# Recognition of a tautomerase surface by a minibinder

The binder covers a tautomerase surface made largely of loops, where methionine and aromatic side chains lie among lysines and arginines. Such a surface offers nonpolar packing, charge pairing and exposed backbone for hydrogen bonds.

Target sequence: MIVIYGIKEHLNPIKAQLSEVIHGCMQAVLGMPEDKRAHRFIPMDAEDFYYPGGRTPAYTAIEINMMQGRAPETQKALIKELFNRIESVVGISPVDIEVTIKEQPAHCWGFRGMTGDEARDLKYSVNV

Starting binder, 63 residues: SKARLSEEDFQKYQEQFLMFVFDGGPDPEESDVKAVASIVEKDTGSPELAEQFAEWLREAFLR

In silico complex, binder last:
């Protein structure tokens, strides 16, 4: 699940294209299914969005929430793919992109009334 | 004899399935099953092991 922050005047016109590019990176690097896109855009007023010096109002922050267990090299490849494709397709320079991967263990996830560790601990003989 | 995933491989592919589920919105879908089954087939060279695992996932999570 991915949250994307930026100044609304810059983010809103590009968010559909940016969502497509981000999901394309998830597919290419992680093998995510095409329909497994959970993106949340947070367009912000300029006075609420502080960014580091030497950047522009196009500055965009991307938070990637992931289950623990992927190799560090895979996560690095995802980050590099994001910088590359966002620049080439959307036109935002890497110096205006912030990417953070936030890993969570299985017990921090929930679906259908169970925790992710409960789902991970299911054995085929229990449910069939 | 009929081949089966080892306990270690079963656990590995179950975790890969949950990574797809949680990273892409936390409700399991047929596309999650197909994605991990494709990985099983690629890794093992066995369509039979991939389908066996896919059917287990469908029964366990998609009912």
């Amino acid at each position: 699940m991915i949250v994307i922050y930026g100044i609304k005047e810059h983010l809103n016109p590009i968010k559909a294209q940016l969502s497509e590019v981000i999901h394309g990176c998830m597919q290419a690097v992680l093998g995510m299914p095409e329909d497994k896109r959970a993106h949340r855009f947070i367009p912000m007023d300029a006075e609420d969005f502080y960014y580091p010096g030497g950047r522009t109002p196009a500055y965009t922050a991307i938070e990637i929430n992931m289950m623990q267990g992927r190799a560090p090299e895979t996560q690095k490849a995802l980050i590099k793919e994001l910088f590359n494709r966002i620049e080439s397709v959307v036109g935002i320079s890497p110096v205006d992109i912030e990417v953070t991967i936030k890993e969570q263990p299985a017990h921090c996830w929930g679906f259908r009334g169970m925790t992710g560790d409960e789902a991970r601990d299911l054995k085929y003989s229990v449910n069939v | 004899s009929k081949a089966r995933l080892s306990e270690e491989d079963f656990q590995k592919y179950q975790e890969q399935f949950l990574m797809f589920v949680f990273d892409g919105g936390p409700d399991p879908e047929e596309s999650d099953v197909k994605a991990v089954a494709s990985i099983v087939e690629k890794d093992t060279g066995s369509p039979e092991l991939a389908e066996q695992f896919a059917e287990w996932l469908r029964e366990a999570f998609l009912r």

All structures and outcomes here come from computation, not from measurement.

The binder's first helix lies against target M67, W109, F111 and R120. The following loop and second helix meet target P33, K36 and R112, while the third helix reaches target L122 and Y124. Residues not marked as the target's belong to the binder. Each step mutates the parent sequence, meaning the best design so far.

## 1. E29→M and A35→V

The complex bearing E29→M and A35→V is likely tighter than the starting one. In the loop, M29 keeps the contact with target K36 and adds target D35, while V35 in the second helix stays against target P33. More nonpolar surface may help, though neither mutation is tested alone. Both are carried forward.

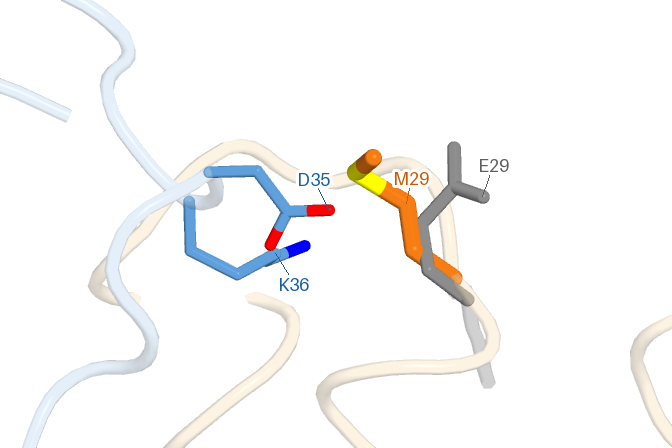
E29→M beside target D35 and K36, with the old side chain gray, the new one orange and target residues blue. Throughout, dashed lines are the polar contacts of just the one model drawn; some don't hold up in repeat predictions, and the text doesn't count them.

## 2. G24→N and F53→V

Together, G24→N and F53→V are predicted to weaken the interaction greatly, and no reliable pose emerges. G24, in the first helix, grazes target M32 and K36–A38, so asparagine may lack room. Valine also replaces a third-helix ring that rests on target Y124. The parent sequence stays.

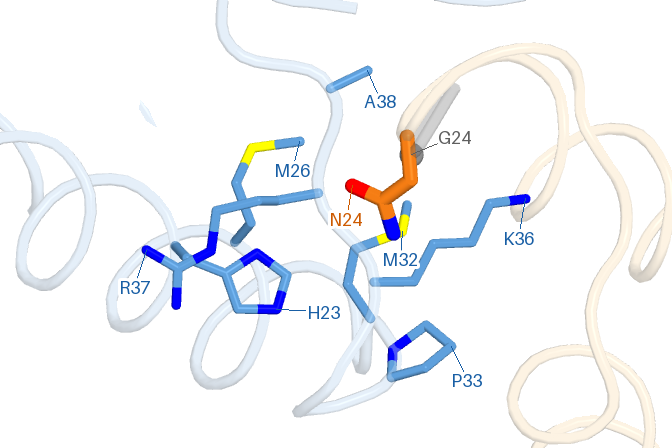
G24→N near target M32, K36, R37 and A38.

## 3. G25→W, D32→Y and Q52→M

The binder is changed by G25→W, D32→Y and Q52→M. Severe impairment of predicted binding follows, with no dependable placement. In the parent sequence, target K36 is held by G25's backbone and a D32 salt bridge, whereas Q52 is peripheral. Lost charge and a crowded loop are plausible causes. None is kept.

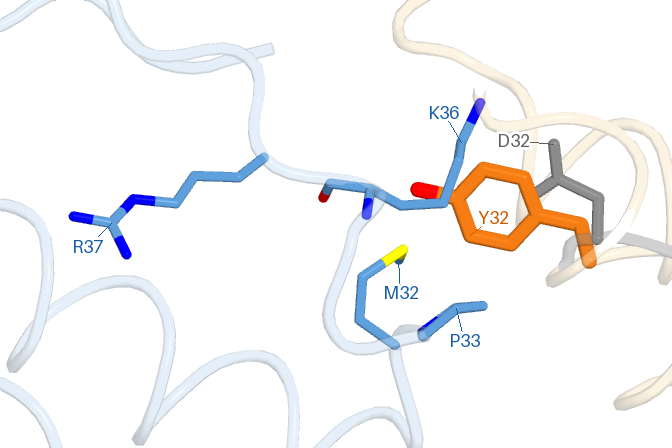
D32→Y near target P33 and K36, with the variant laid onto the parent's pose.

## 4. Q14→L and W56→F

Relative to the parent sequence, Q14→L with W56→F seems to leave modelled complex formation unaffected. L14 gives up hydrogen bonds to the backbone of target A119 and R120 but still touches the arginine. F56 loses target L122 and a hydrogen bond to target K123. These bonds appear dispensable; neither mutation is retained.

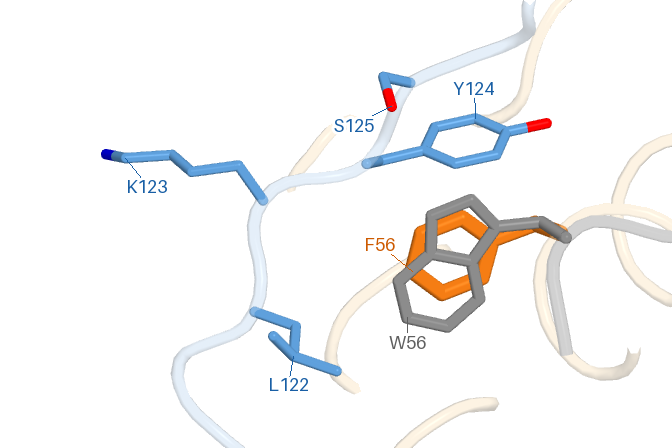
W56→F beside target L122, K123 and Y124.

## 5. F20→I and F61→W

The complex bearing F20→I and F61→W is likely looser than the parent's. Position 20 shifts from target M32 to target P33. In the third helix, W61 keeps target F111 and A119 but loses target L122. Both remain hydrophobic, suggesting a mismatch of shape. The pair is dropped.

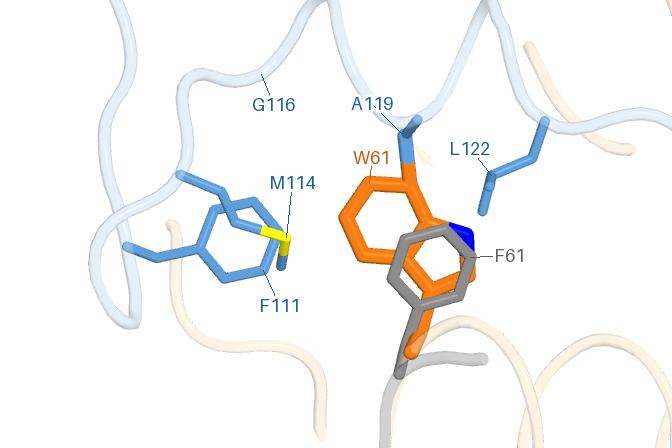
F61→W among target F111, A119 and L122.

## 6. F22→W, P26→V and D32→E

The expected effect of F22→W, P26→V and D32→E is a weaker interaction. W22 adds target A106, V26 meets target W109 and F111, and E32 preserves the salt bridge. However, L18 leaves target M67 and G25 loses its bond to target K36, so the added bulk may displace neighbours. The parent sequence stands.

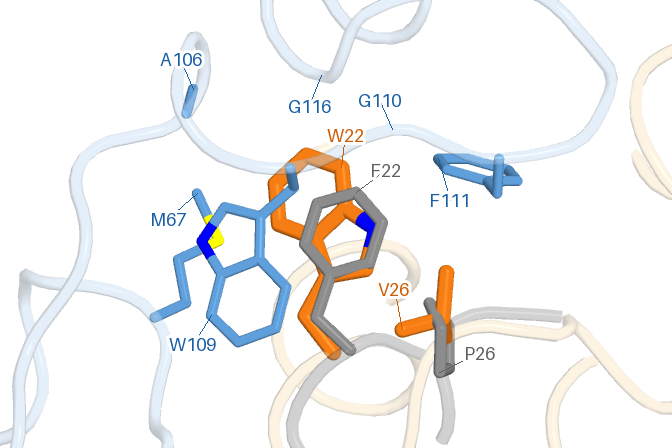
F22→W and P26→V near target M67, A106, W109 and F111.

## 7. F22→M and W56→F

The binder receives F22→M and W56→F, with no net effect on predicted binding. M22 loses target G116 but still covers target M67, W109 and F111, and F56 stays on target K123 and Y124. Position 22 apparently needs no aromatic ring. Neither is adopted.

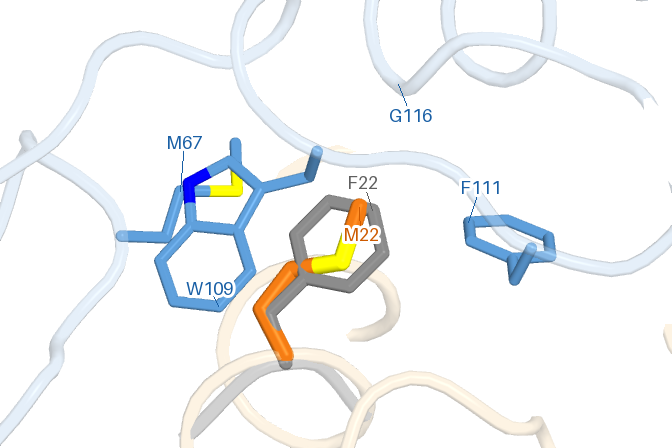
F22→M against target M67, W109 and F111.

## 8. D23→I, M29→W and F61→E

Relative to the parent sequence, D23→I, M29→W and F61→E seem to disfavor modelled complex formation strongly, leaving no credible pose. Isoleucine cannot reproduce D23's salt bridge to target R70 or its hydrogen bond to the backbone of target M67. Glutamate puts charge where F61 meets nonpolar target F111, A119 and L122. Either could be costly, as could bulk at 29. All are discarded.

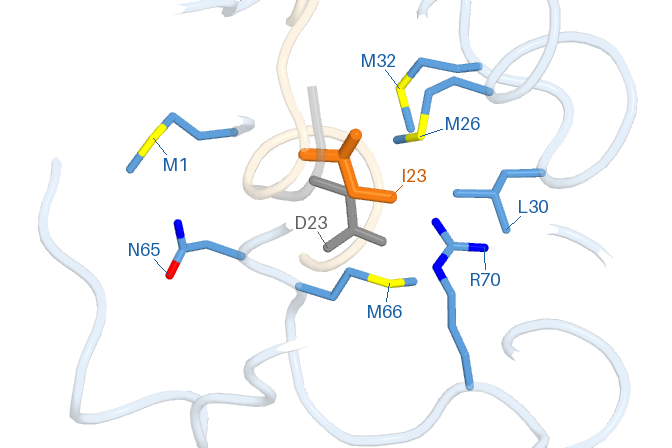
D23→I near target M1, M66 and R70, with the variant laid onto the parent's pose.

## 9. R4→K and E59→Y

The complex bearing R4→K and E59→Y is likely no different in strength from the parent's. Near the binder's N terminus, K4 settles against target V126, while third-helix position 59 makes no lasting contact before or after. Both sites seem peripheral, and the parent sequence remains.

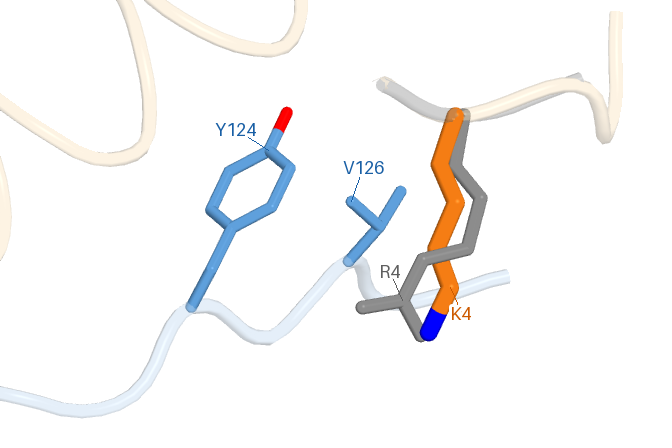
R4→K beside target Y124 and V126.

## 10. L5→V and F20→V

The point about L5→V with F20→V is that it weakens the predicted interaction. V5 gains a firmer contact with target Y124, but V20, like I20, trades target M32 for target P33. Branching near the backbone may suit this helical position poorly. Neither is kept.

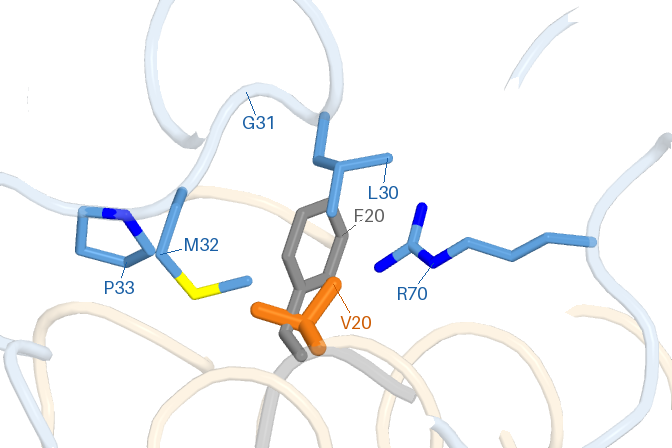
F20→V near target M32 and P33.

## 11. G25→A and F53→I

The binder is changed by G25→A and F53→I. Computed binding shows no net change. A25 keeps the backbone bond to target K36 and adds packing there, while I53 lets go of target Y124. That tolerance makes N24 the likelier cause in step 2. The parent sequence continues.

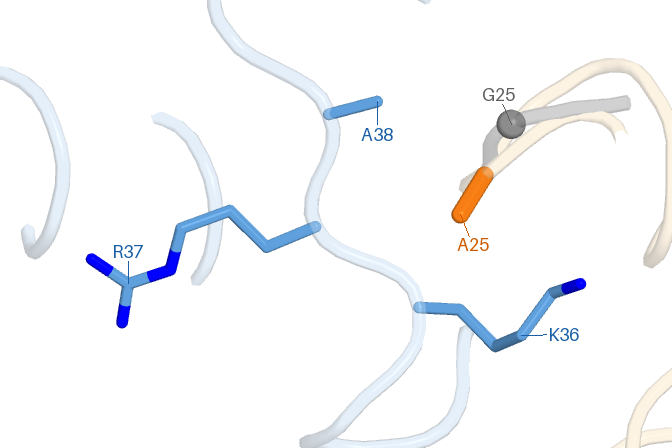
G25→A beside target K36, R37 and A38.

## 12. F10→N and G25→M

Compared with the parent sequence, F10→N with G25→M seems to disfavor the modelled complex. In the first helix, N10 retains target Y124 but loses target K123; M25 reaches target K36 and A38. Lost aromatic surface or excess loop bulk may be responsible. Both are set aside.

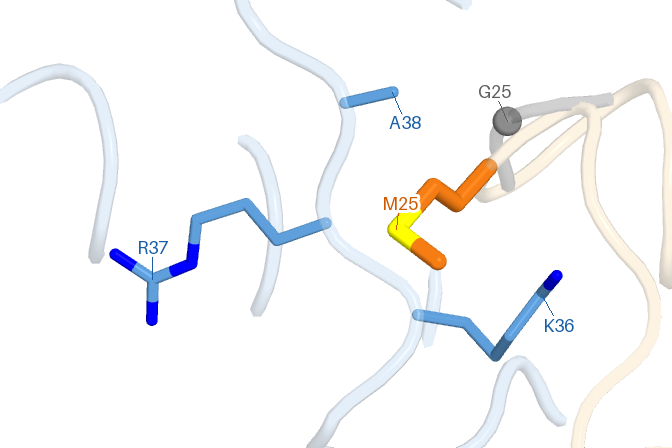
G25→M beside target K36, R37 and A38.

## 13. D27→F and S31→E

The complex bearing D27→F and S31→E is likely looser than the parent's. F27 forfeits the salt bridge to target R112 without new packing of its own. S31 touches target P33 and hydrogen-bonds to target D35, whereas E31 brings a negative charge near that aspartate, probably repelling it. Neither is retained.

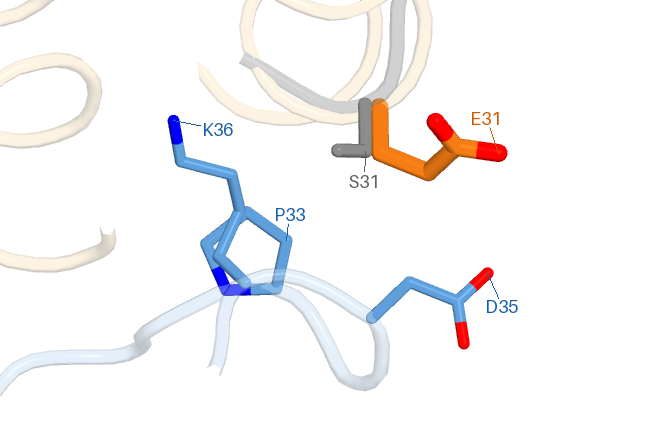
S31→E near target P33, D35 and K36.

## 14. L5→V, F20→D and F22→M

Together, L5→V, F20→D and F22→M are predicted to leave the interaction about as strong. V5 and M22 pack as in their earlier steps. D20 leaves target M32 but forms a salt bridge with target R70, perhaps compensating as isoleucine and valine cannot. The parent sequence holds.

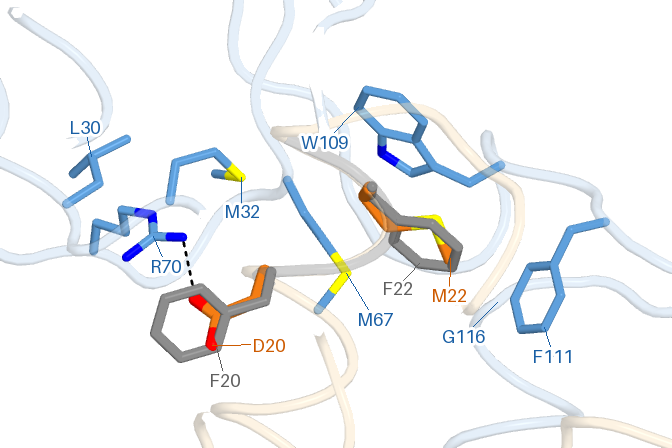
F22→M and F20→D near target M32, M67, R70 and W109.

## 15. F22→V and W56→L

The binder takes F22→V and W56→L, with no net effect on expected binding. V22 retains only target M67 and W109, and L56 only target Y124. V21 and P26 now meet target F111, possibly offsetting the smaller side chain at 22. Neither is carried forward.

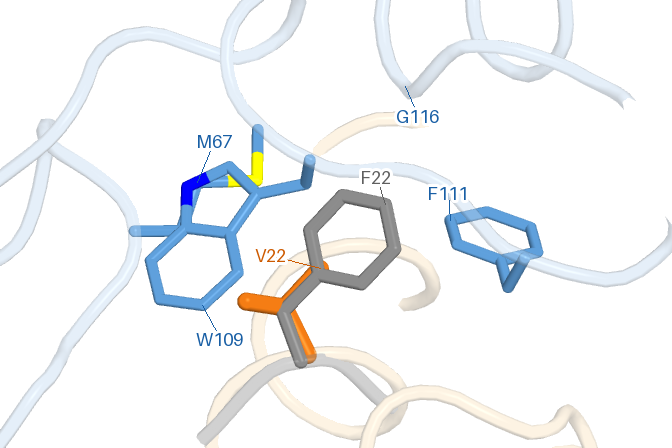
F22→V near target M67, W109 and F111.

## 16. Q14→L, M19→F and F22→L

Relative to the parent sequence, Q14→L, M19→F and F22→L seem to favor modelled complex formation. F19 keeps target M67, G69 and R70 and adds target Q68. L14 stays on target R120, and L22 on target M67, W109 and F111. A flat ring spread along the target loop is a plausible explanation, but no variant isolates it. All three enter the parent sequence.

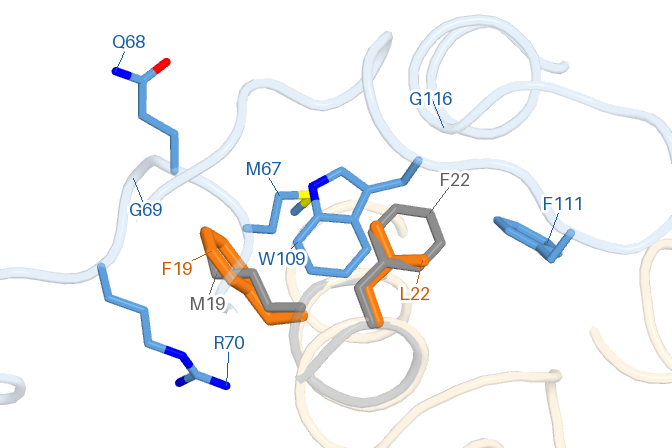
F22→L and M19→F against target M67–R70, W109 and F111.

## 17. L22→M and D27→W

The complex bearing L22→M and D27→W is likely tighter than the parent's. M22 keeps leucine's partners. W27 surrenders the salt bridge to target R112 but preserves the backbone bond to target K36 and, unlike F27, reaches target A38. That packing may repay the lost charge pair, though M22 could contribute. Both are kept.

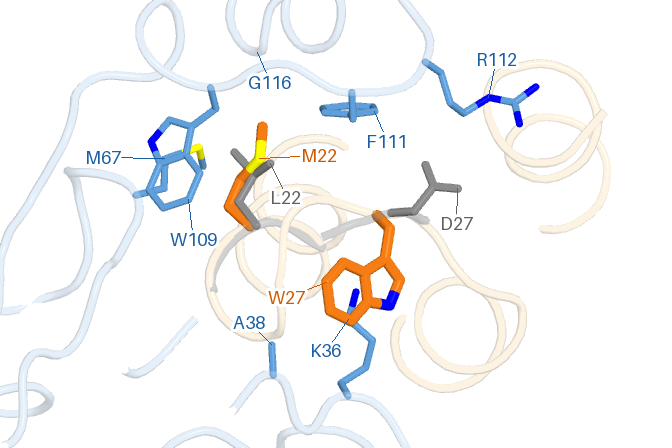
L22→M and D27→W with target K36, A38, M67, F111 and R112.

## 18. P28→V

P28→V is predicted to strengthen the interaction. Valine touches target F111 and R112 just as proline does, but W27 gains packing against target K36 and R37, and P26 against target F111. V21 and G25 lose their backbone bonds to target K36. Removing proline's constraint may let the loop settle more closely. The mutation is kept.

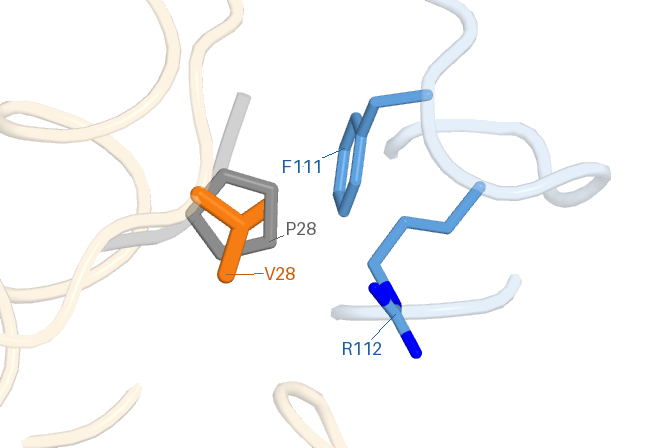
P28→V beside target F111 and R112.

## What the target wants

The best design, predicted to bind far better than the start, carries Q14→L, M19→F, F22→M, D27→W, P28→V, E29→M and A35→V.

Final sequence: SKARLSEEDFQKYLEQFLFFVMDGGPWVMESDVKVVASIVEKDTGSPELAEQFAEWLREAFLR

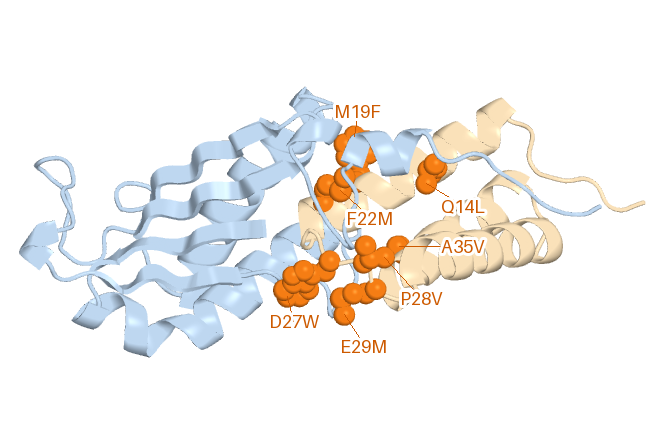
The final complex, with the target pale blue, the binder pale orange and side chains that differ from the start as orange spheres.

The predictions favor a largely nonpolar first helix, with L18 and an aromatic residue at 19 against target M67, and methionine or leucine at 22 over target W109 and F111. In the loop they favor tryptophan at 27, valine at 28 and methionine at 29. The best design also preserves F10, F20 and F61 for packing, aspartates at 23 and 32 for target R70 and K36, and serine at 31 for target D35. Positions 14, 22 and 56 appear fairly tolerant.

The predictions argue against enlarging G24, going beyond alanine at 25, placing valine or isoleucine at 20, or putting glutamate at 31 or 61. Only P28→V is tested alone, so the other preferences are inferred from combinations.